# Reading a minibinder interface, mutant by mutant

The target is a possible sterol transfer protein from Rhodococcus, or perhaps one domain of it.

Target sequence: MTKQLLSEEWIKEYGELWNTTPETTEGTSDLTVTIVYRVAEDTDNRRAQINLENGEVVYAGAVQEDKEPDFTLTAKLDVWRQFADGKLRAQRAIMMKKLKFDGPLMVALSHLSGLEAALGLFGRVTETEWS

The starting design is a helical minibinder of 86 residues.

Starting sequence: SKERERRIEELIEQQDVLFSKLIALGFASIASGGDPEIRKQIEETMGQMIPLFVQLVKVDPNLSEQDLVNFVDFLEQLRKEVDDAN

Here is the predicted structure of the unmutated complex.
Amino acid sequence: MTKQLLSEEWIKEYGELWNTTPETTEGTSDLTVTIVYRVAEDTDNRRAQINLENGEVVYAGAVQEDKEPDFTLTAKLDVWRQFADGKLRAQRAIMMKKLKFDGPLMVALSHLSGLEAALGLFGRVTETEWS
Amino acid sequence: SKERERRIEELIEQQDVLFSKLIALGFASIASGGDPEIRKQIEETMGQMIPLFVQLVKVDPNLSEQDLVNFVDFLEQLRKEVDDAN
Repeated sequence: MTKQLLSEEWIKEYGELWNTTPETTEGTSDLTVTIVYRVAEDTDNRRAQINLENGEVVYAGAVQEDKEPDFTLTAKLDVWRQFADGKLRAQRAIMMKKLKFDGPLMVALSHLSGLEAALGLFGRVTETEWS
Repeated sequence: SKERERRIEELIEQQDVLFSKLIALGFASIASGGDPEIRKQIEETMGQMIPLFVQLVKVDPNLSEQDLVNFVDFLEQLRKEVDDAN
């Protein structure tokens, strides 16, 4: 059974993978932030939220509307697919604005290895529906 | 061709080195409260990155003039964030 990208089922598995992946937890260990992922120009308005406490996901689910997230990462569907396939590095995507980054840019860039791992997890969530 | 692929790889590596330097300078600028010498080095580094990206657009078929525009916009965003933190 497939899970639509950034659906509640999808982001729950993503959060579980994050918490069992040293590259994400250690790469963000000093961050307590909220992150929203969204698909740009998307008729389904696919988006999801994770909340980090000291690099661990403590919430993974629907976007919480009562507070603006610390970071919002927006990309077209094919760009998310490229991250999942390991075909696009985060640094390059940010430099070329293929990954639109709303939030403190210097904080994100100081954690680039953690961000790379986080984007790579898009390819590790099982049975992702990419259409 | 092999020669084109080698040139692309060389340019990408040079860009990555300059980007790492730029980020380190950005943090140094914030830590120093906007030291003019560090600001000068930031401008010099950006000045090296732009022509390098122009060369990449010429040789990499996956890049376009819009990518160059986006890259310049990214550098301006970074400069603004560093300046605003001071």

The binder rests its first and third helices on a largely hydrophobic patch. From helix 1, Phe19, Ile23 and Phe27 cover the target's Gln91, Met95, Met106, Leu109 and Ser110, while Asp16 forms a salt bridge with its Arg92. Helix 3 runs across target residues from Ile94 to Met106.

All structures and outcomes here come from computational prediction, and none is measured. Each mutant is compared with the parent sequence, the best design up to that point. Every mutation is in the binder, and residues numbered 91 or higher belong to the target.

## 1. E81K

Problem: Glu81 on helix 3 lies against the target's Pro104 and Leu105 and hydrogen bonds to the backbone of Leu105 and Met106. What does reversing its charge with E81K do?

Solution: Predicted affinity is much lower, and the mutant has no reliable docked position. Glutamate can accept hydrogen bonds from backbone NH groups and lysine cannot, so an anchor is probably lost. The parent sequence stays.

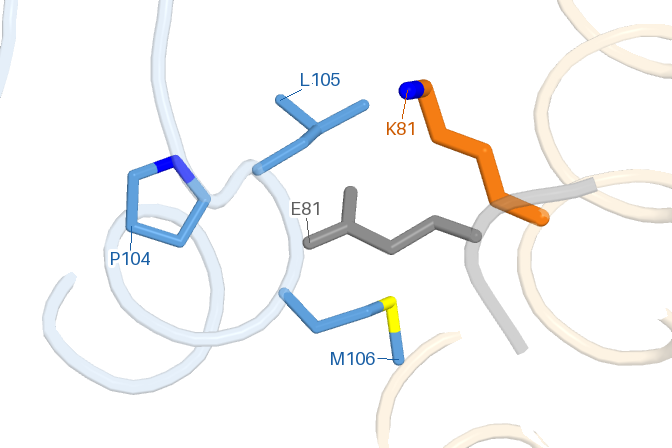
E81K beside the target's Pro104, Leu105 and Met106, with the old side chain gray, the new one orange and target residues blue. These views use one predicted model apiece and draw its polar contacts as dashes; the discussion ignores those that don't recur across predictions.

## 2. F19D and E81K

Problem: Phe19 on helix 1 covers the target's Gln91, Met95 and Leu109. What if F19D joins E81K, at the glutamate that bonds to the target's backbone?

Solution: The pair is predicted to impair binding severely, again without a trustworthy pose, and is dropped. Aspartate seems ill suited to greasy neighbors, but E81K alone is already so damaging that F19D cannot be judged.

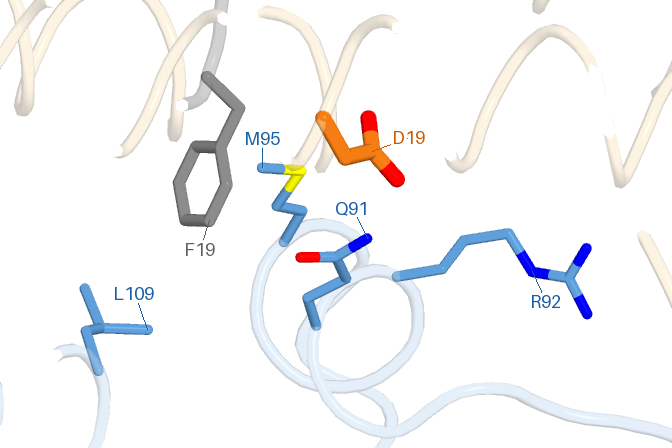
F19D with the target's Gln91, Arg92, Met95 and Leu109.

## 3. F71M

Problem: Phe71 on helix 3 leans on the target's Met95. How does F71M, trading the ring for a flexible chain, fare?

Solution: The modelled interaction is about as strong as before, so Phe71 stays. Met71 only grazes Met95, and Glu81 loses touch with Pro104. The ring appears dispensable here.

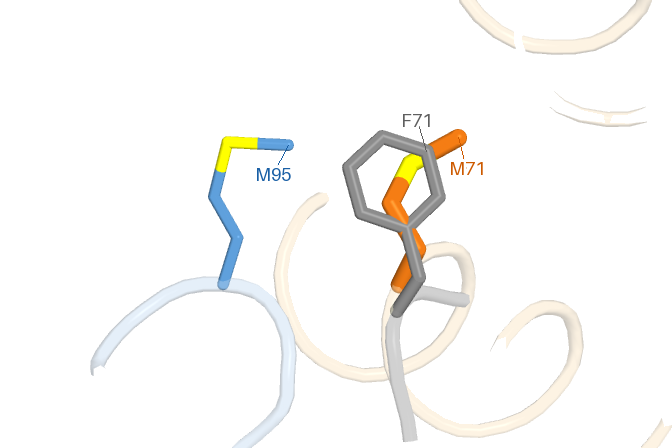
F71M next to the target's Met95.

## 4. L78A

Problem: Leu78 on helix 3 sits against the target's Met106. What follows when L78A trims it to a methyl group?

Solution: This is predicted to destabilize the complex greatly, and no dependable binding mode emerges. Alanine probably leaves a gap where leucine supplies hydrophobic bulk. Leu78 is retained.

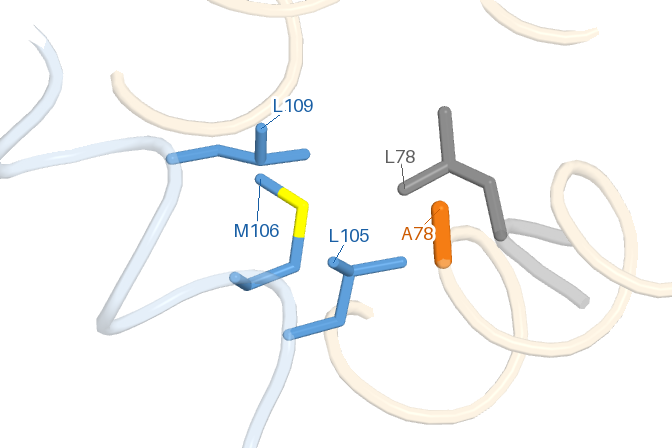
L78A with the target's Leu105, Met106 and Leu109.

## 5. F19L

Problem: Phe19 spans the target's Gln91, Met95 and Leu109. What is the effect of F19L, smaller but still hydrophobic?

Solution: Predicted affinity is higher, and this mutant becomes the parent sequence. Leu19 keeps only the Gln91 contact, Asp16 loses its salt bridge to Arg92, and the binder's Phe74 now reaches Leu109. The contacts do not readily explain the gain, though a smaller side chain may let the helices settle differently.

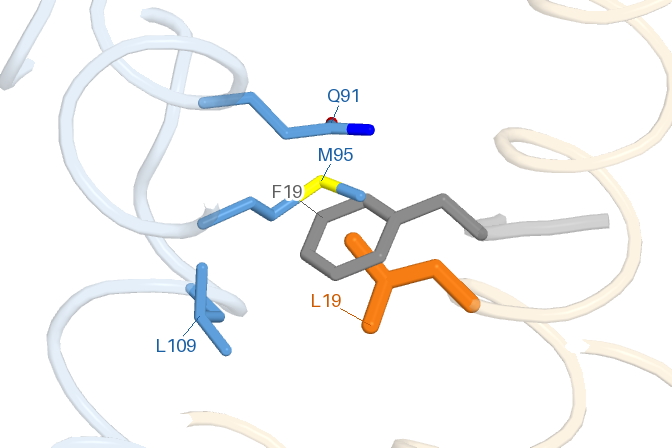
F19L among the target's Gln91, Met95 and Leu109.

## 6. I23Y and F74Y

Problem: Ile23 on helix 1 touches the target's Leu109, and Phe74 on helix 3 nestles among Ile94, Met95, Leu105 and Leu109. What happens with I23Y and F74Y together?

Solution: The modelled interaction gets much weaker, and neither is kept. Tyr23 hydrogen bonds to Gln91 and still touches Leu109, but Tyr74 loses Leu109. Asp16 gives up a hydrogen bond to Gln91, and Leu63 and Asn70 leave Met96. Extra bulk at 23 or a hydroxyl in the oily site around 74 could be responsible.

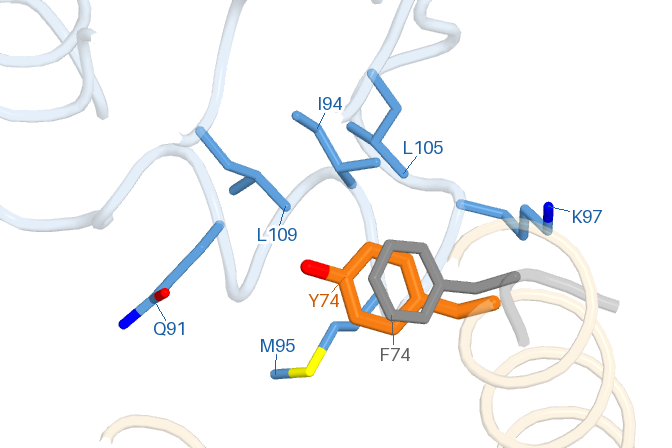
F74Y with the target's Gln91, Ile94, Met95, Lys97, Leu105 and Leu109.

## 7. F71Y

Problem: Phe71 contacts the target's Met95. Does adding a hydroxyl through F71Y matter?

Solution: Predicted affinity hardly moves, and the parent sequence stands. Tyr71 stays on Met95, while Leu78 picks up Leu109. With methionine also tolerated, position 71 looks permissive toward large side chains.

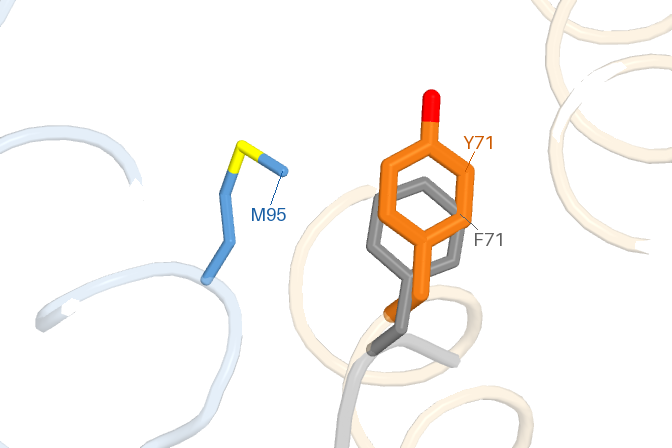
F71Y beside the target's Met95.

## 8. L19F, N70R and L78M

Problem: Leu19 touches the target's Gln91. On helix 3, Asn70 meets Met96 and Lys97 and hydrogen bonds to the Met96 backbone, while Leu78 contacts Leu105 and Met106. How do L19F, N70R and L78M combine?

Solution: They are predicted to impair binding and are discarded. Phe19 regains Met95 and Leu109, Arg70 merely brushes Lys97, and Met78 swaps Leu105 for Leu109. Phe74 loses Leu109, and Glu81 its packing against Met106. Undoing F19L plausibly contributes, as might a positive charge near Lys97, but the effects cannot be separated.

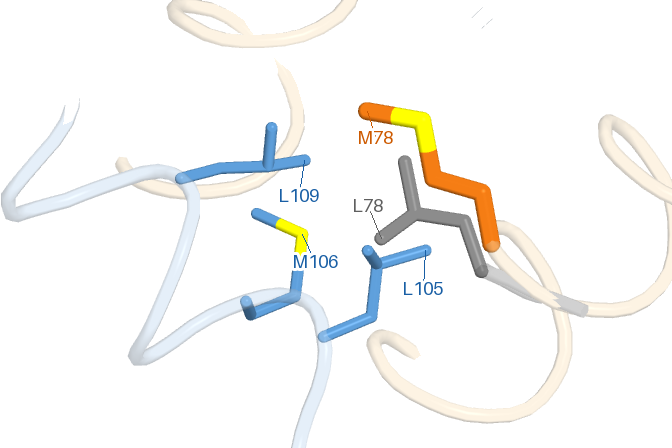
L78M with the target's Leu105, Met106 and Leu109.

## 9. N70M and E81F

Problem: Asn70 hydrogen bonds to the target's backbone at Met96, and Glu81 does so at Leu105 and Met106. What comes of the hydrophobic replacements N70M and E81F?

Solution: Predicted affinity falls sharply, with no credible pose, so both are dropped. Neither side chain can reproduce those bonds. The result fits a need for Glu81, although N70M may share the blame.

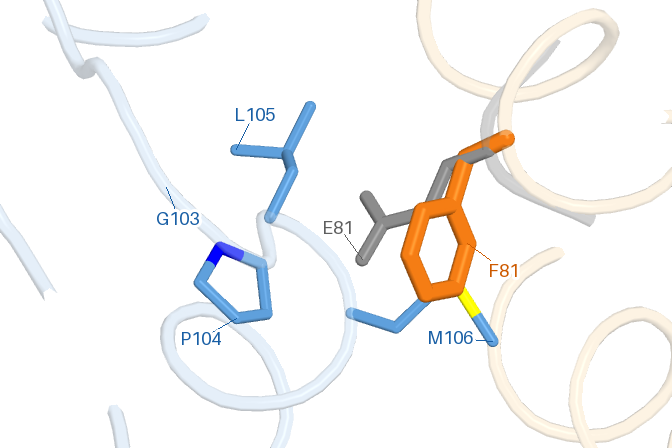
E81F, laid onto the earlier design's pose, with the target's Gly103, Pro104, Leu105 and Met106.

## 10. F27L and D67E

Problem: Phe27 on helix 1 rests on the target's Met106 and Ser110, and Asp67 on helix 3 on Met96. What do F27L and D67E change?

Solution: The complex is predicted to be about equally stable, and the parent sequence remains. Leu27 keeps both partners, Glu67 has little contact with Met96, and Leu19 gains Met95. Both mutations may be neutral, or they may cancel.

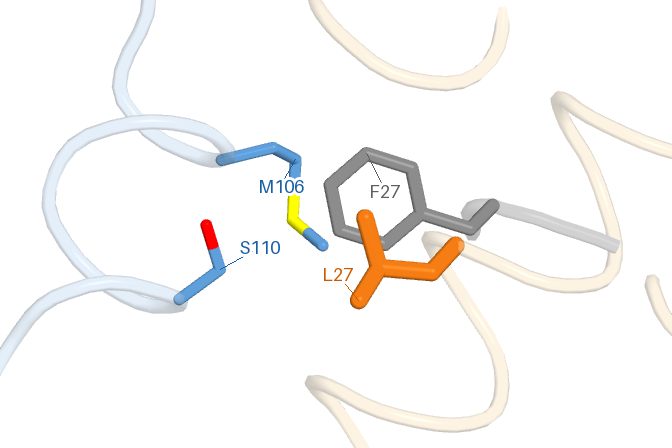
F27L near the target's Met106 and Ser110.

## 11. G26A

Problem: Gly26 on helix 1 only skims the target's Met106. What does the added methyl of G26A bring?

Solution: The modelled interaction gets weaker, so glycine stays. Ala26 does meet Met106, but packing is lost between Asn70 and Met96, Phe74 and Leu109, and Glu81 and Pro104. The methyl may act as a wedge, shifting helix 3 on the target.

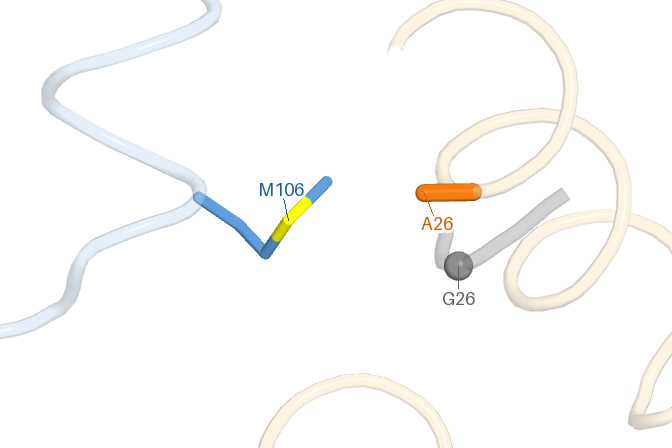
G26A facing the target's Met106.

## 12. Q15L and N70D

Problem: Gln15 on helix 1 has no lasting target contact, while Asn70 touches Met96 and Lys97 and bonds to the Met96 backbone. How do Q15L and N70D fare?

Solution: Predicted affinity is much higher, making this the new parent sequence. Leu15 and Leu19 both reach Met95, Glu9 forms a salt bridge with Arg92, and Asp16 gains a backbone hydrogen bond with Gln91. Asp70 keeps only Lys97, and Phe74 loses Leu109. Better burial of Met95 and a negative charge near Lys97 are both plausible causes, but neither is tested alone.

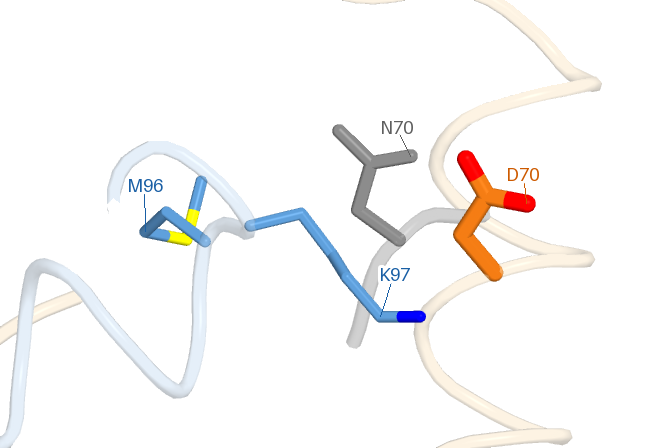
N70D beside the target's Met96 and Lys97.

## 13. F27L

Problem: In the current parent sequence, Phe27 contacts only the target's Ser110. What does F27L do by itself?

Solution: It is predicted to stabilize the complex and is carried forward. Leu27 touches Met106 as well as Ser110, suggesting that the branched chain fits this spot better. The neutral result in mutant 10 may reflect either D67E or the different parent sequence.

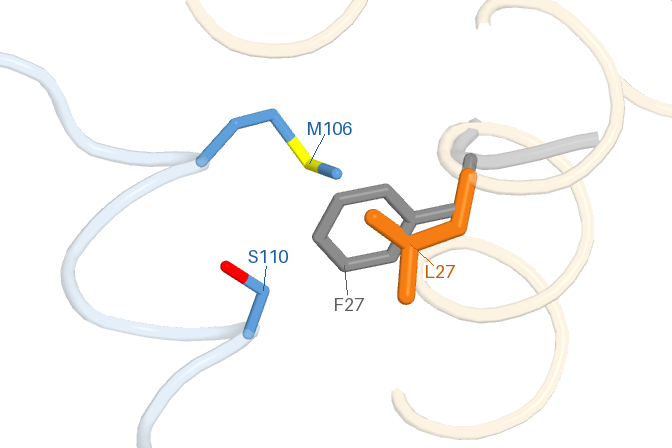
F27L with the target's Met106 and Ser110.

## 14. E81K

Problem: Glu81 lies along the target's Pro104, Leu105 and Met106, still bonded to the backbone of the latter two. How does E81K behave in this background?

Solution: Once more the modelled interaction gets far weaker, and no convincing pose is found. Gains elsewhere apparently cannot replace these hydrogen bonds, and Glu81 stays.

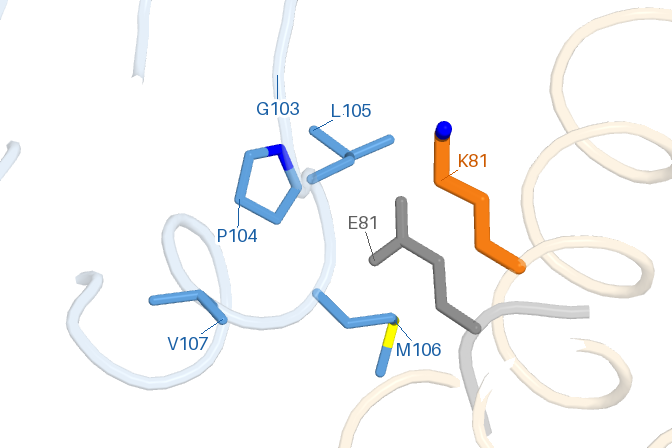
E81K with the target's Gly103, Pro104, Leu105, Met106 and Val107.

## 15. S29Y

Problem: Ser29 on helix 1 makes no consistent contact with the target. What does the larger side chain of S29Y do?

Solution: Predicted affinity is essentially unchanged, and the mutation is not kept. Tyr29 also stays clear of the target, which likely explains the result. Elsewhere, Ile23 gains Met106 and Leu78 loses Leu109.

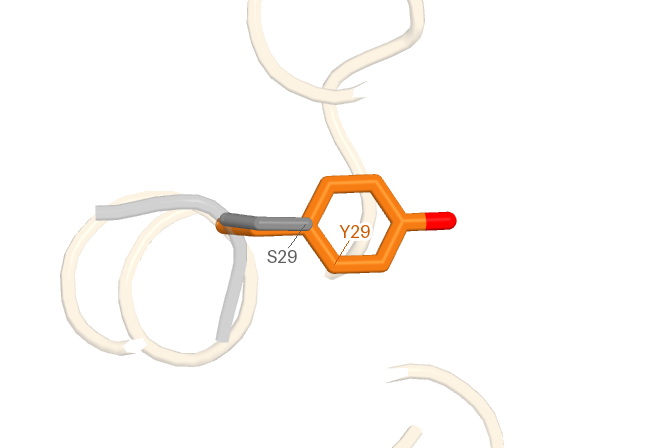
S29Y, with no target residue close enough to be drawn.

## 16. I23V, E43Y and L63K

Problem: Ile23 touches the target's Leu109, Glu43 on helix 2 has no steady partner on the target, and Leu63 in a loop contacts Met96. What results from I23V, E43Y and L63K?

Solution: The trio is predicted to improve binding, and all are kept. Val23 meets Met106, Leu109 and Ser110, and Leu19 gains Leu109. Tyr43 remains away from the target, and Lys63 scarcely reaches Met96. Valine may let helix 1 sit closer, though no mutant isolates it.

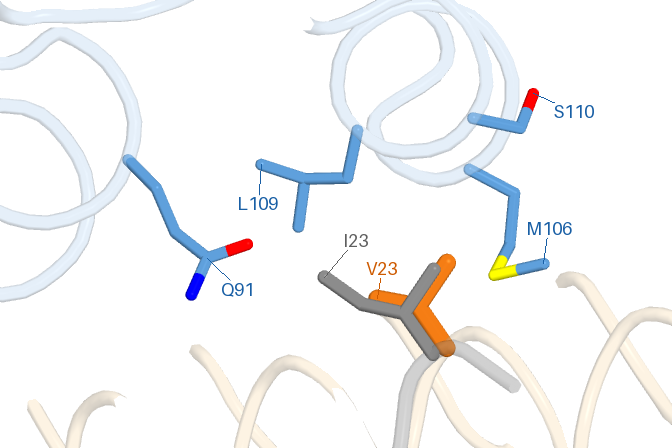
I23V with the target's Gln91, Met106, Leu109 and Ser110.

## What this target wants

Mutant 16 is the best design overall, carrying Q15L, F19L, I23V, F27L, E43Y, L63K and N70D. Its interface is modelled with confidence, and its predicted affinity is much higher than the starting design's.

Final sequence: SKERERRIEELIEQLDVLLSKLVALGLASIASGGDPEIRKQIYETMGQMIPLFVQLVKVDPNKSEQDLVDFVDFLEQLRKEVDDAN

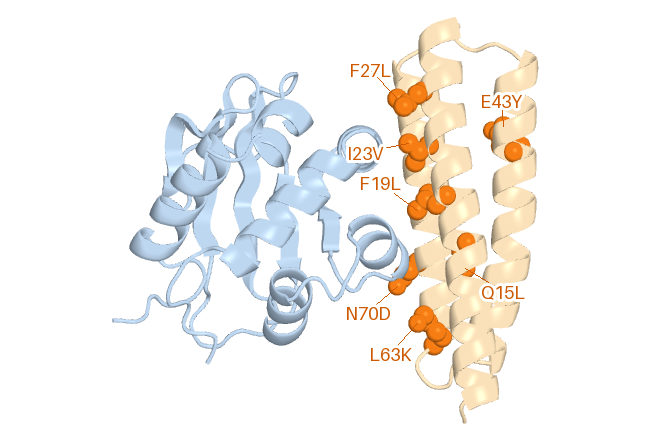
The final complex, with the target pale blue, the binder pale orange and side chains that differ from the start as orange spheres.

On helix 3, the predictions favor glutamate at binder position 81, bonded to the target's backbone at Leu105 and Met106, with leucine at 78 covering the hydrophobic surface nearby. Phe74 sits among the target's Ile94, Met95 and Leu105, while position 71 accepts phenylalanine, tyrosine or methionine.

On helix 1, they favor moderately sized aliphatic side chains along the target's Met95, Met106 and Leu109. The evidence is most direct for Leu19 and Leu27; Leu15 and Val23 are supported only in combinations, as is Asp70 on helix 3. At the polar edge of the final model, the binder's Glu9 and Glu13 pair with the target's Arg92, and Asp16 and Ser20 hydrogen bond to its Gln91.

The predictions argue against lysine at 81, alanine at 78 or 26, and tyrosines at 23 and 74 together. They favor keeping the backbone anchor and fitting the hydrophobic patch snugly, even where that means a smaller side chain.